Substitutions in a nanobody directed at FliT

The target was the flagellar protein FliT from Paenibacillus, or possibly one domain of it: MKSSAAENLLLELRDITRAISDLDLENEADYESLHSLQYDQAQLREQIDQLSQMKGFSYTESDKSILLECIELEKMNNEAFAQKRQAARMELNRINESRKSKNTYLGEYRQHVGYFIDSQQ

The starting nanobody, numbered sequentially along its chain, was: QVQLQESGGGLVQAGGSLRLSCVASGRITLGTRFVWFRQAPGKERKFVAAIYDDIDVYAESVKGRFTISRDNAKNTVHLQMNSLKPEDTAVYYCHSFNRDTNVRYWGKGTQVTVSS

In silico complex, binder last:
């Protein structure tokens, strides 16, 4: 009974974590989805935490396997976010280097120079 | 095809009690989890209590004060809320989810207002 409830919650957590993996952070609508999905993760984690505190609770081997999958998905998401931040920083550096150069294309780079993305992402 | 309808909300003084009900119309699939969420003005909805089969869990902020229960004969889920505080003021939503069918339903919510 307890393990069946834990498996249900962990599978839902996995599904939400996979949905985060599928987001395109270049798309502004996906930022709202990211916020909503991360909030749903937090609500599920609270439910799982409360279940795990019950007397006699233990994770089954199936539960542990799903939890490991969730951990790996989170690692992949965090790596993808880090790569996105690194790519954004490299693009900002390229724009700044191009702006400092006097031998070129002021017209062609003004789209990039005038519209920096917030680096909080 | 499940429809959820909450009732039992209202105005109550701090320290008082309310009992919320969520009537599920239509067939309830085995393995469905029922969850009470609440949403205060200007905030995101937040987990309150959940019941799956015989297992009930609670958010820390309501533990010991709220009790979730299920009456399968009446297709009803209850939330008994005791020792109410002004911080419990919110719209309370009944939510159902079945992982095997991946089907979710939400009720329309019932307002609970706790005055000091």
């Amino acid at each position: 009974m307890k393990s069946s409830a834990a498996e249900n919650l962990l599978l839902e957590l996995r599904d939400i974590t996979r949905a985060i993996s599928d987001l395109d952070l270049e798309n502004e609508a996906d930022y709202e989805s990211l916020h909503s999905l991360q909030y749903d993760q937090a609500q599920l984690r609270e439910q799982i935490d409360q279940l795990s505190q019950m007397k006699g609770f233990s994770y089954t081997e199936s539960d542990k396997s799903i939890l490991l999958e969730c951990i790996e998905l989170e690692k992949m998401n965090n790596e993808a976010f880090a790569q996105k931040r690194q790519a954004a920083r490299m693009e900002l550096n390229r724009i700044n280097e191009s702006r400092k150069s006097k031998n070129t294309y002021l017209g062609e780079y003004r789209q990039h120079v005038g519209y920096f993305i917030d680096s909080q992402q | 095809q499940v429809q959820l309808q909450e009732s039992g909300g209202g105005l109550v003084q701090a320290g008082g009690s309310l009992r919320l009900s969520c009537v599920a119309s239509g067939r309830i699939t085995l393995g469905t989890r029922f969850v009470w969420f609440r949403q205060a003005p200007g905030k995101e909805r937040k987990f309150v209590a959940a019941i799956y089969d015989d297992i009930d869990v609670y958010a820390e902020s309501v533990k010991g004060r709220f009790t979730i229960s299920r009456d399968n004969a009446k297709n009803t889920v209850h939330l008994q809320m005791n020792s109410l505080k002004p911080e419990d003021t919110a719209v309370y939503y009944c939510h159902s989810f079945n992982r095997d069918t991946n089907v979710r339903y939400w009720g329309k919510g019932t307002q609970v207002t706790v005055s000091s």

Nothing was measured in the laboratory, and every structure and effect described here is a computational prediction.

1. With F97L, in CDR3 of the starting design, computed binding went down sharply. The binder's Phe97 had lain against Glu12 on a target helix, and the mutant could not be placed reliably on FliT. Leucine is also hydrophobic, so the loss suggested a need for the size or flat face of the ring.

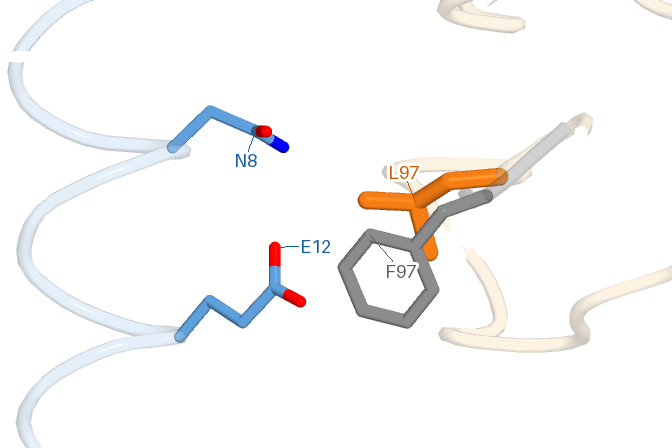
F97L near target Asn8 and Glu12, with the old side chain in gray, the new one in orange and target residues in blue. The close-ups each come from a single predicted structure, whose polar contacts are dashed; the description keeps to bonds found in a majority of the models.

2. A mutant combining I55Y, D56G and Y58L in CDR2 with F97I came out far behind the starting design in the prediction. Ile55 had rested on the target's Met54, while Asp56 and Tyr58 had only grazed target Met54 and Gln50, respectively. No dependable complex emerged. Removing the Phe97 ring again may have sufficed, but the four effects could not be separated.

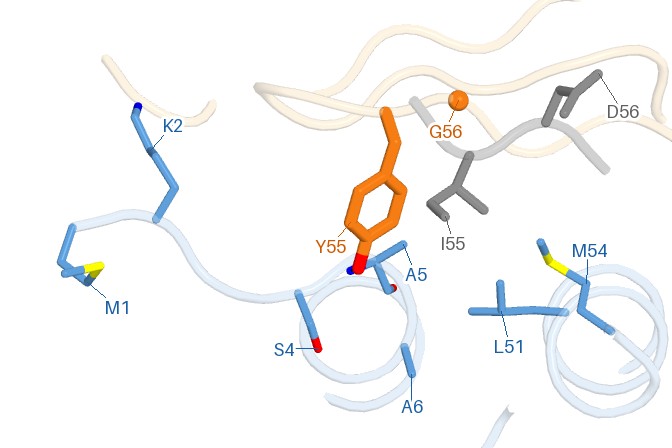
I55Y and D56G, with target residues including Ala5, Leu51 and Met54.

3. D56V was predicted to weaken binding. Both aspartate and valine only brushed the target's Met54, but elsewhere the binder's Ile55 lost its packing on that methionine and its Glu60 lost a hydrogen bond to target Gln50. The branched, nonpolar valine may have acted indirectly, by shifting CDR2.

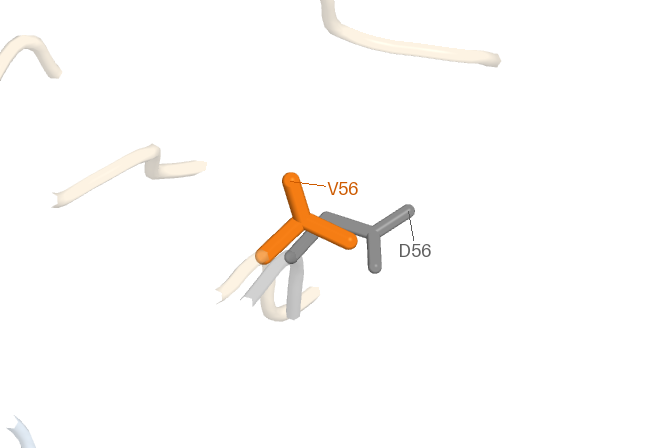
D56V, with no target residue close enough to be drawn.

4. Computed binding fell steeply with Y52K, in CDR2. Tyr52 had covered the target's Ala5 and Asn8, and with lysine the model found no convincing arrangement of the two proteins. A flexible, charged chain was probably a poor replacement for a broad ring on this uncharged patch of helix.

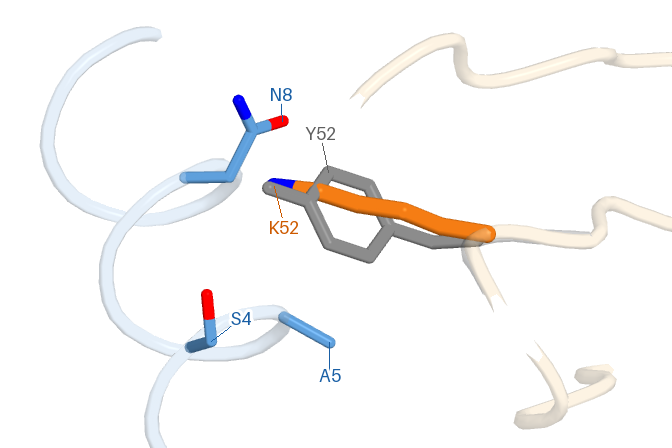
Y52K beside target Ser4, Ala5 and Asn8.

5. Together, A50L and Y52F in CDR2 and F97G and R99Q in CDR3 were predicted to weaken binding greatly. Ala50 had scarcely reached the target's Gln47, and Arg99 had leaned on target Leu11, close to the like charge of Arg14. The mutant also lacked the Tyr52 hydroxyl and the whole Phe97 side chain. Its placement was uncertain, and no single substitution could be blamed.

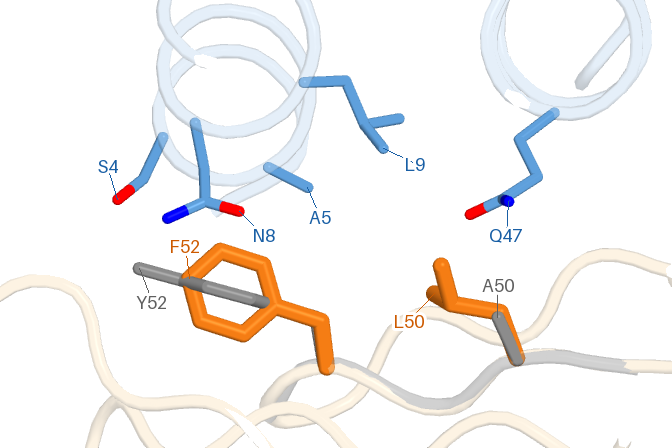
Y52F and A50L, with target residues including Ala5, Asn8 and Gln47.

6. The mutant carrying Y52H, D53R, V57T and F97L finished far behind in the prediction. In CDR2, Asp53 had contacted the target's Met1, and Val57 its Gln50 and Leu51. No trustworthy complex was modelled. Since F97L had been very damaging alone, the result said little about the smaller ring at 52, the reversed charge at 53 or the hydroxyl at 57.

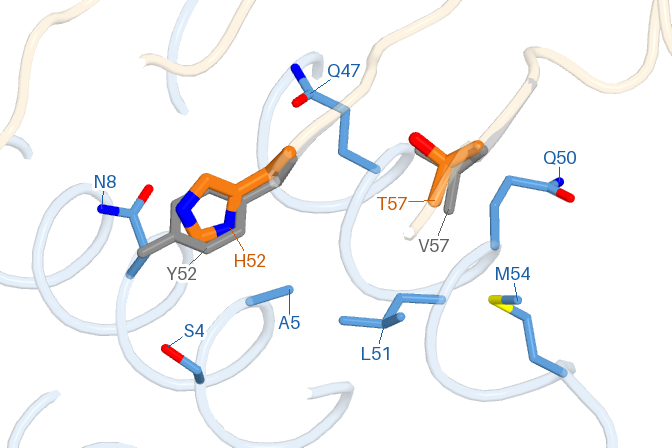
V57T and Y52H, with target residues including Ala5, Asn8, Gln50 and Leu51.

7. With G31N, in CDR1, computed binding went up. Gly31 had made only marginal contact with the target's Asn8. The new asparagine hydrogen-bonded to the backbone of target Ser3 and, through its own backbone, to Asn8, while the binder's Arg104 gained packing on target Ile16. A small amide seemed well suited to the exposed backbone near the target's N-terminus. This mutant became the current lead.

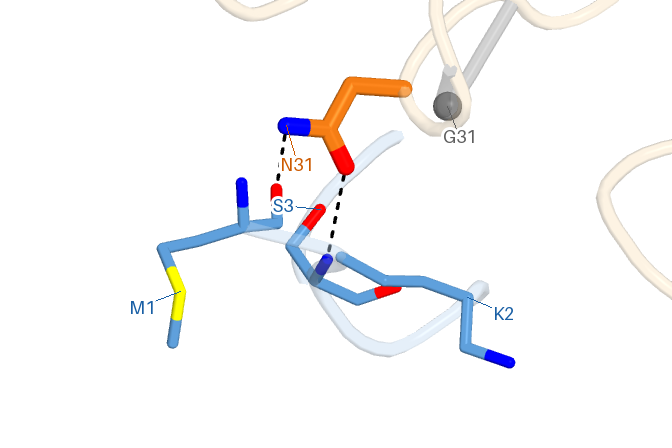
G31N beside target Met1, Lys2 and Ser3.

8. R99I, in CDR3, came out far behind the current lead in the prediction. Arg99 had lain along the target's Leu11, which might seem a good partner for isoleucine, yet the mutant had no well-defined position on FliT. The reach or charge of arginine evidently mattered, although this one contact did not show which.

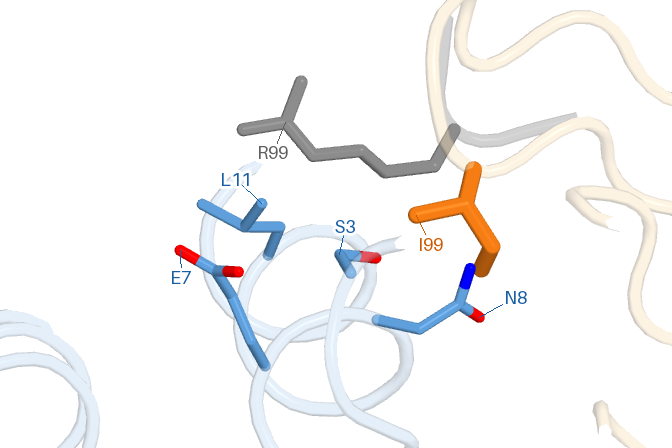
R99I near target Glu7, Asn8 and Leu11.

9. A large drop in computed binding followed R33F, in CDR1. Arg33 had formed a salt bridge with the target's Glu12, hydrogen-bonded to its Asn8 and packed against its Leu9. Phenylalanine could offer packing but neither polar interaction, which probably explained why no credible complex was found.

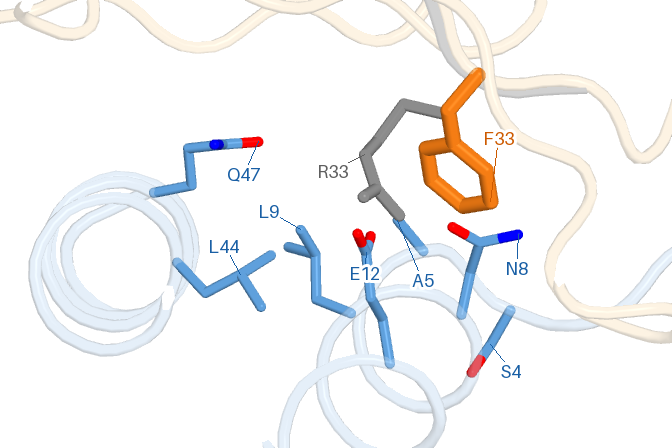
R33F, with target residues including Asn8, Leu9 and Glu12.

10. The combination of I55V, Y58D, H95P and R99Q was predicted to weaken binding severely. Ile55 had been touching the target's Ala5 and Met54, and Arg99 its Leu11, whereas Tyr58 and His95 were peripheral to target Gln50 and Glu12, respectively. The mutant could not be positioned with confidence. The lost arginine and a proline constraining the base of CDR3 were plausible causes, but neither was isolated.

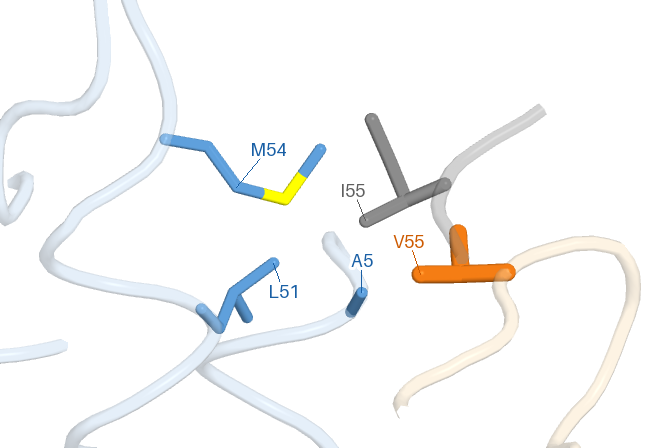
I55V among target Ala5, Leu51 and Met54.

11. Y58T, in CDR2, came out ahead in the prediction. Threonine, like tyrosine, hardly met the target's Gln50. Elsewhere, the binder's Arg99 moved near the like-charged target Arg14, and its Arg104 lost the packing on target Ile16. These contacts did not explain the gain. The mutant, which retained G31N, became the current lead.

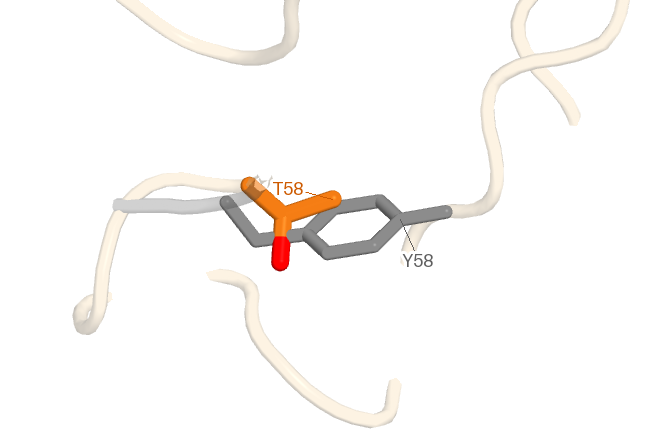
Y58T, with no target residue near enough to be drawn.

12. Under N31R, computed binding went down by a wide margin. In the current lead, Asn31 had hydrogen-bonded to the backbone of target Met1 and Ser3, and through its own backbone to target Asn8. The arginine mutant gave no reliable complex. Since both glycine and asparagine had been accommodated, a long, positive side chain was perhaps too bulky here, or too near the target's Lys2.

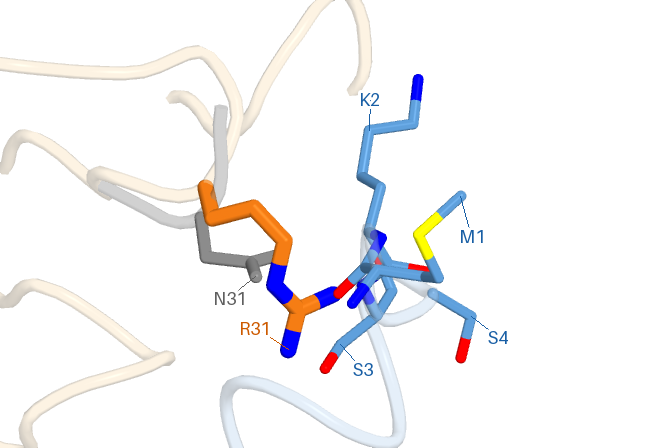
N31R beside target Met1, Lys2, Ser3 and Ser4.

13. Y52W, D53N, T58Y and N102L were together predicted to strengthen binding. Tyr52 had lain across target Ser3, Ser4, Ala5 and Asn8, with a hydrogen bond to the Ser3 backbone. Trp52 bonded instead to the Ala5 backbone and packed on Ala5, Asn8, Leu9 and Leu51, reaching both helical segments. Asn53 gave up the aspartate's packing and salt bridge with target Lys2, and the restored Tyr58 stayed at the fringe of target Gln50. In CDR3, Leu102 settled against target Asp15, which asparagine had only skimmed.

Elsewhere, the binder's Arg33 and Glu60 gained hydrogen bonds to target Gln47 and Gln50, respectively, and its Phe97 gained packing on target Asn8. Its Asn31 lost the bond to target Ser3, and its Arg99 drew away from target Arg14. Broader hydrophobic contact by the tryptophan was a plausible contributor, but no substitution could be credited alone. This mutant became the current lead, keeping G31N and undoing Y58T.

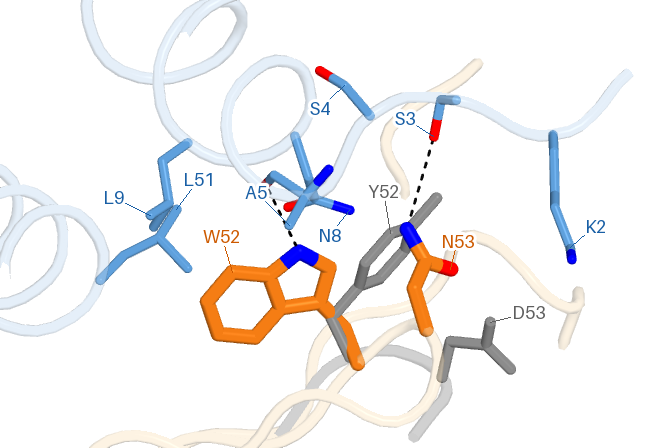
Y52W and D53N, with target residues including Lys2, Ala5, Asn8, Leu9 and Leu51.

14. R33L left the mutant far behind the current lead in the prediction. Arg33 had by then been hydrogen-bonding to target Asn8 and Gln47, packing on Asn8 and Leu9, and pairing with Glu12. As with phenylalanine, no convincing complex remained. Neither an aromatic nor an aliphatic group had served, which pointed to a need for arginine's charge and hydrogen bond donors.

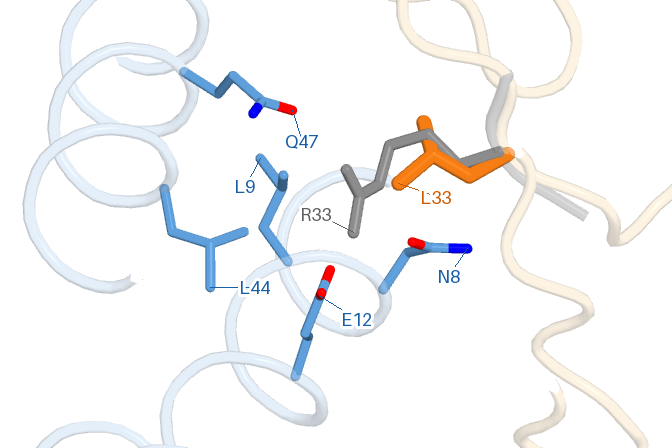
R33L, with target residues including Asn8, Leu9, Glu12 and Gln47.

15. Computed binding dropped heavily when R33S, I55V, F97L and R104I were combined. Arg33 and the CDR3 residue Arg104 had both formed salt bridges with the target's Glu12, Phe97 had covered that glutamate and target Asn8, and Ile55 had rested on target Met54. The mutant's placement was unresolved. Stripping three partners from Glu12 was a likely cause, though the share of each was unknown.

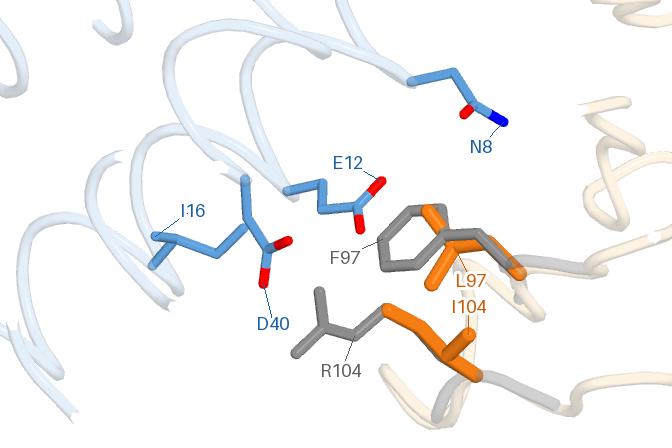
R104I and F97L near target Asn8, Glu12, Ile16 and Asp40.

16. V57T, in CDR2, was predicted to weaken binding greatly. Val57 had fitted against the target's Gln50 and Leu51, and the mutant yielded no dependable complex. Threonine has nearly the same shape but replaces a methyl with a hydroxyl, so burying a polar group against the leucine was probably costly.

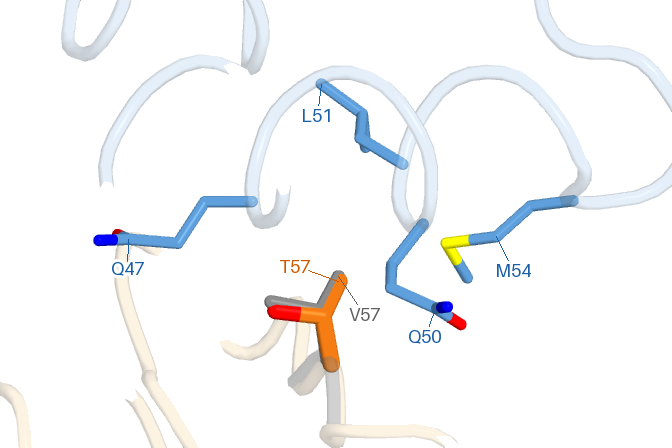
V57T among target Gln47, Gln50, Leu51 and Met54.

The best design overall was mutant 13, which differed from the start by G31N, Y52W, D53N and N102L. It came out far ahead of the starting design in the prediction, and its interface was modelled with confidence.

Its sequence was: QVQLQESGGGLVQAGGSLRLSCVASGRITLNTRFVWFRQAPGKERKFVAAIWNDIDVYAESVKGRFTISRDNAKNTVHLQMNSLKPEDTAVYYCHSFNRDTLVRYWGKGTQVTVSS

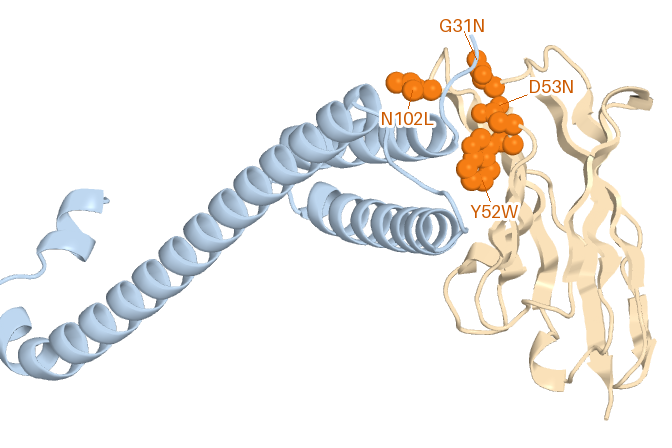
The whole final complex, with the target in pale blue, the binder in pale orange and the side chains that differ from the start as orange spheres.

On the target's N-terminal helix, the predictions favored a binder that surrounded Asn8 and Glu12. Arg33 and Arg104 supplied positive charge to Glu12, with Phe97 laying an aromatic ring across both target residues, although Arg104 was never tested alone. Arginine was also preferred at binder position 99, where it finally paired with target Glu7 and packed on Asn8 and Leu11. Position 31 suited a small polar residue, and position 52 a large aromatic one over target Ala5 and Leu9. Leu102 covered target Asp15, but its separate contribution was unknown.

Further along the target, the favored designs kept the nonpolar Val57 against Leu51 and Ile55 against Met54. The framework, which was never varied, completed the interface. Binder Glu44 and Arg45 met target His35 and Tyr39, Phe37 and Phe47 lay on target Gln43, and Glu60 and Lys63 hydrogen-bonded to target Gln50.

The predictions argued against hydrophobic replacements for the binder's Arg33 or Arg99, leucine in place of its Phe97, long positive side chains at 31 or 52, valine at 56, and even a single hydroxyl at 57.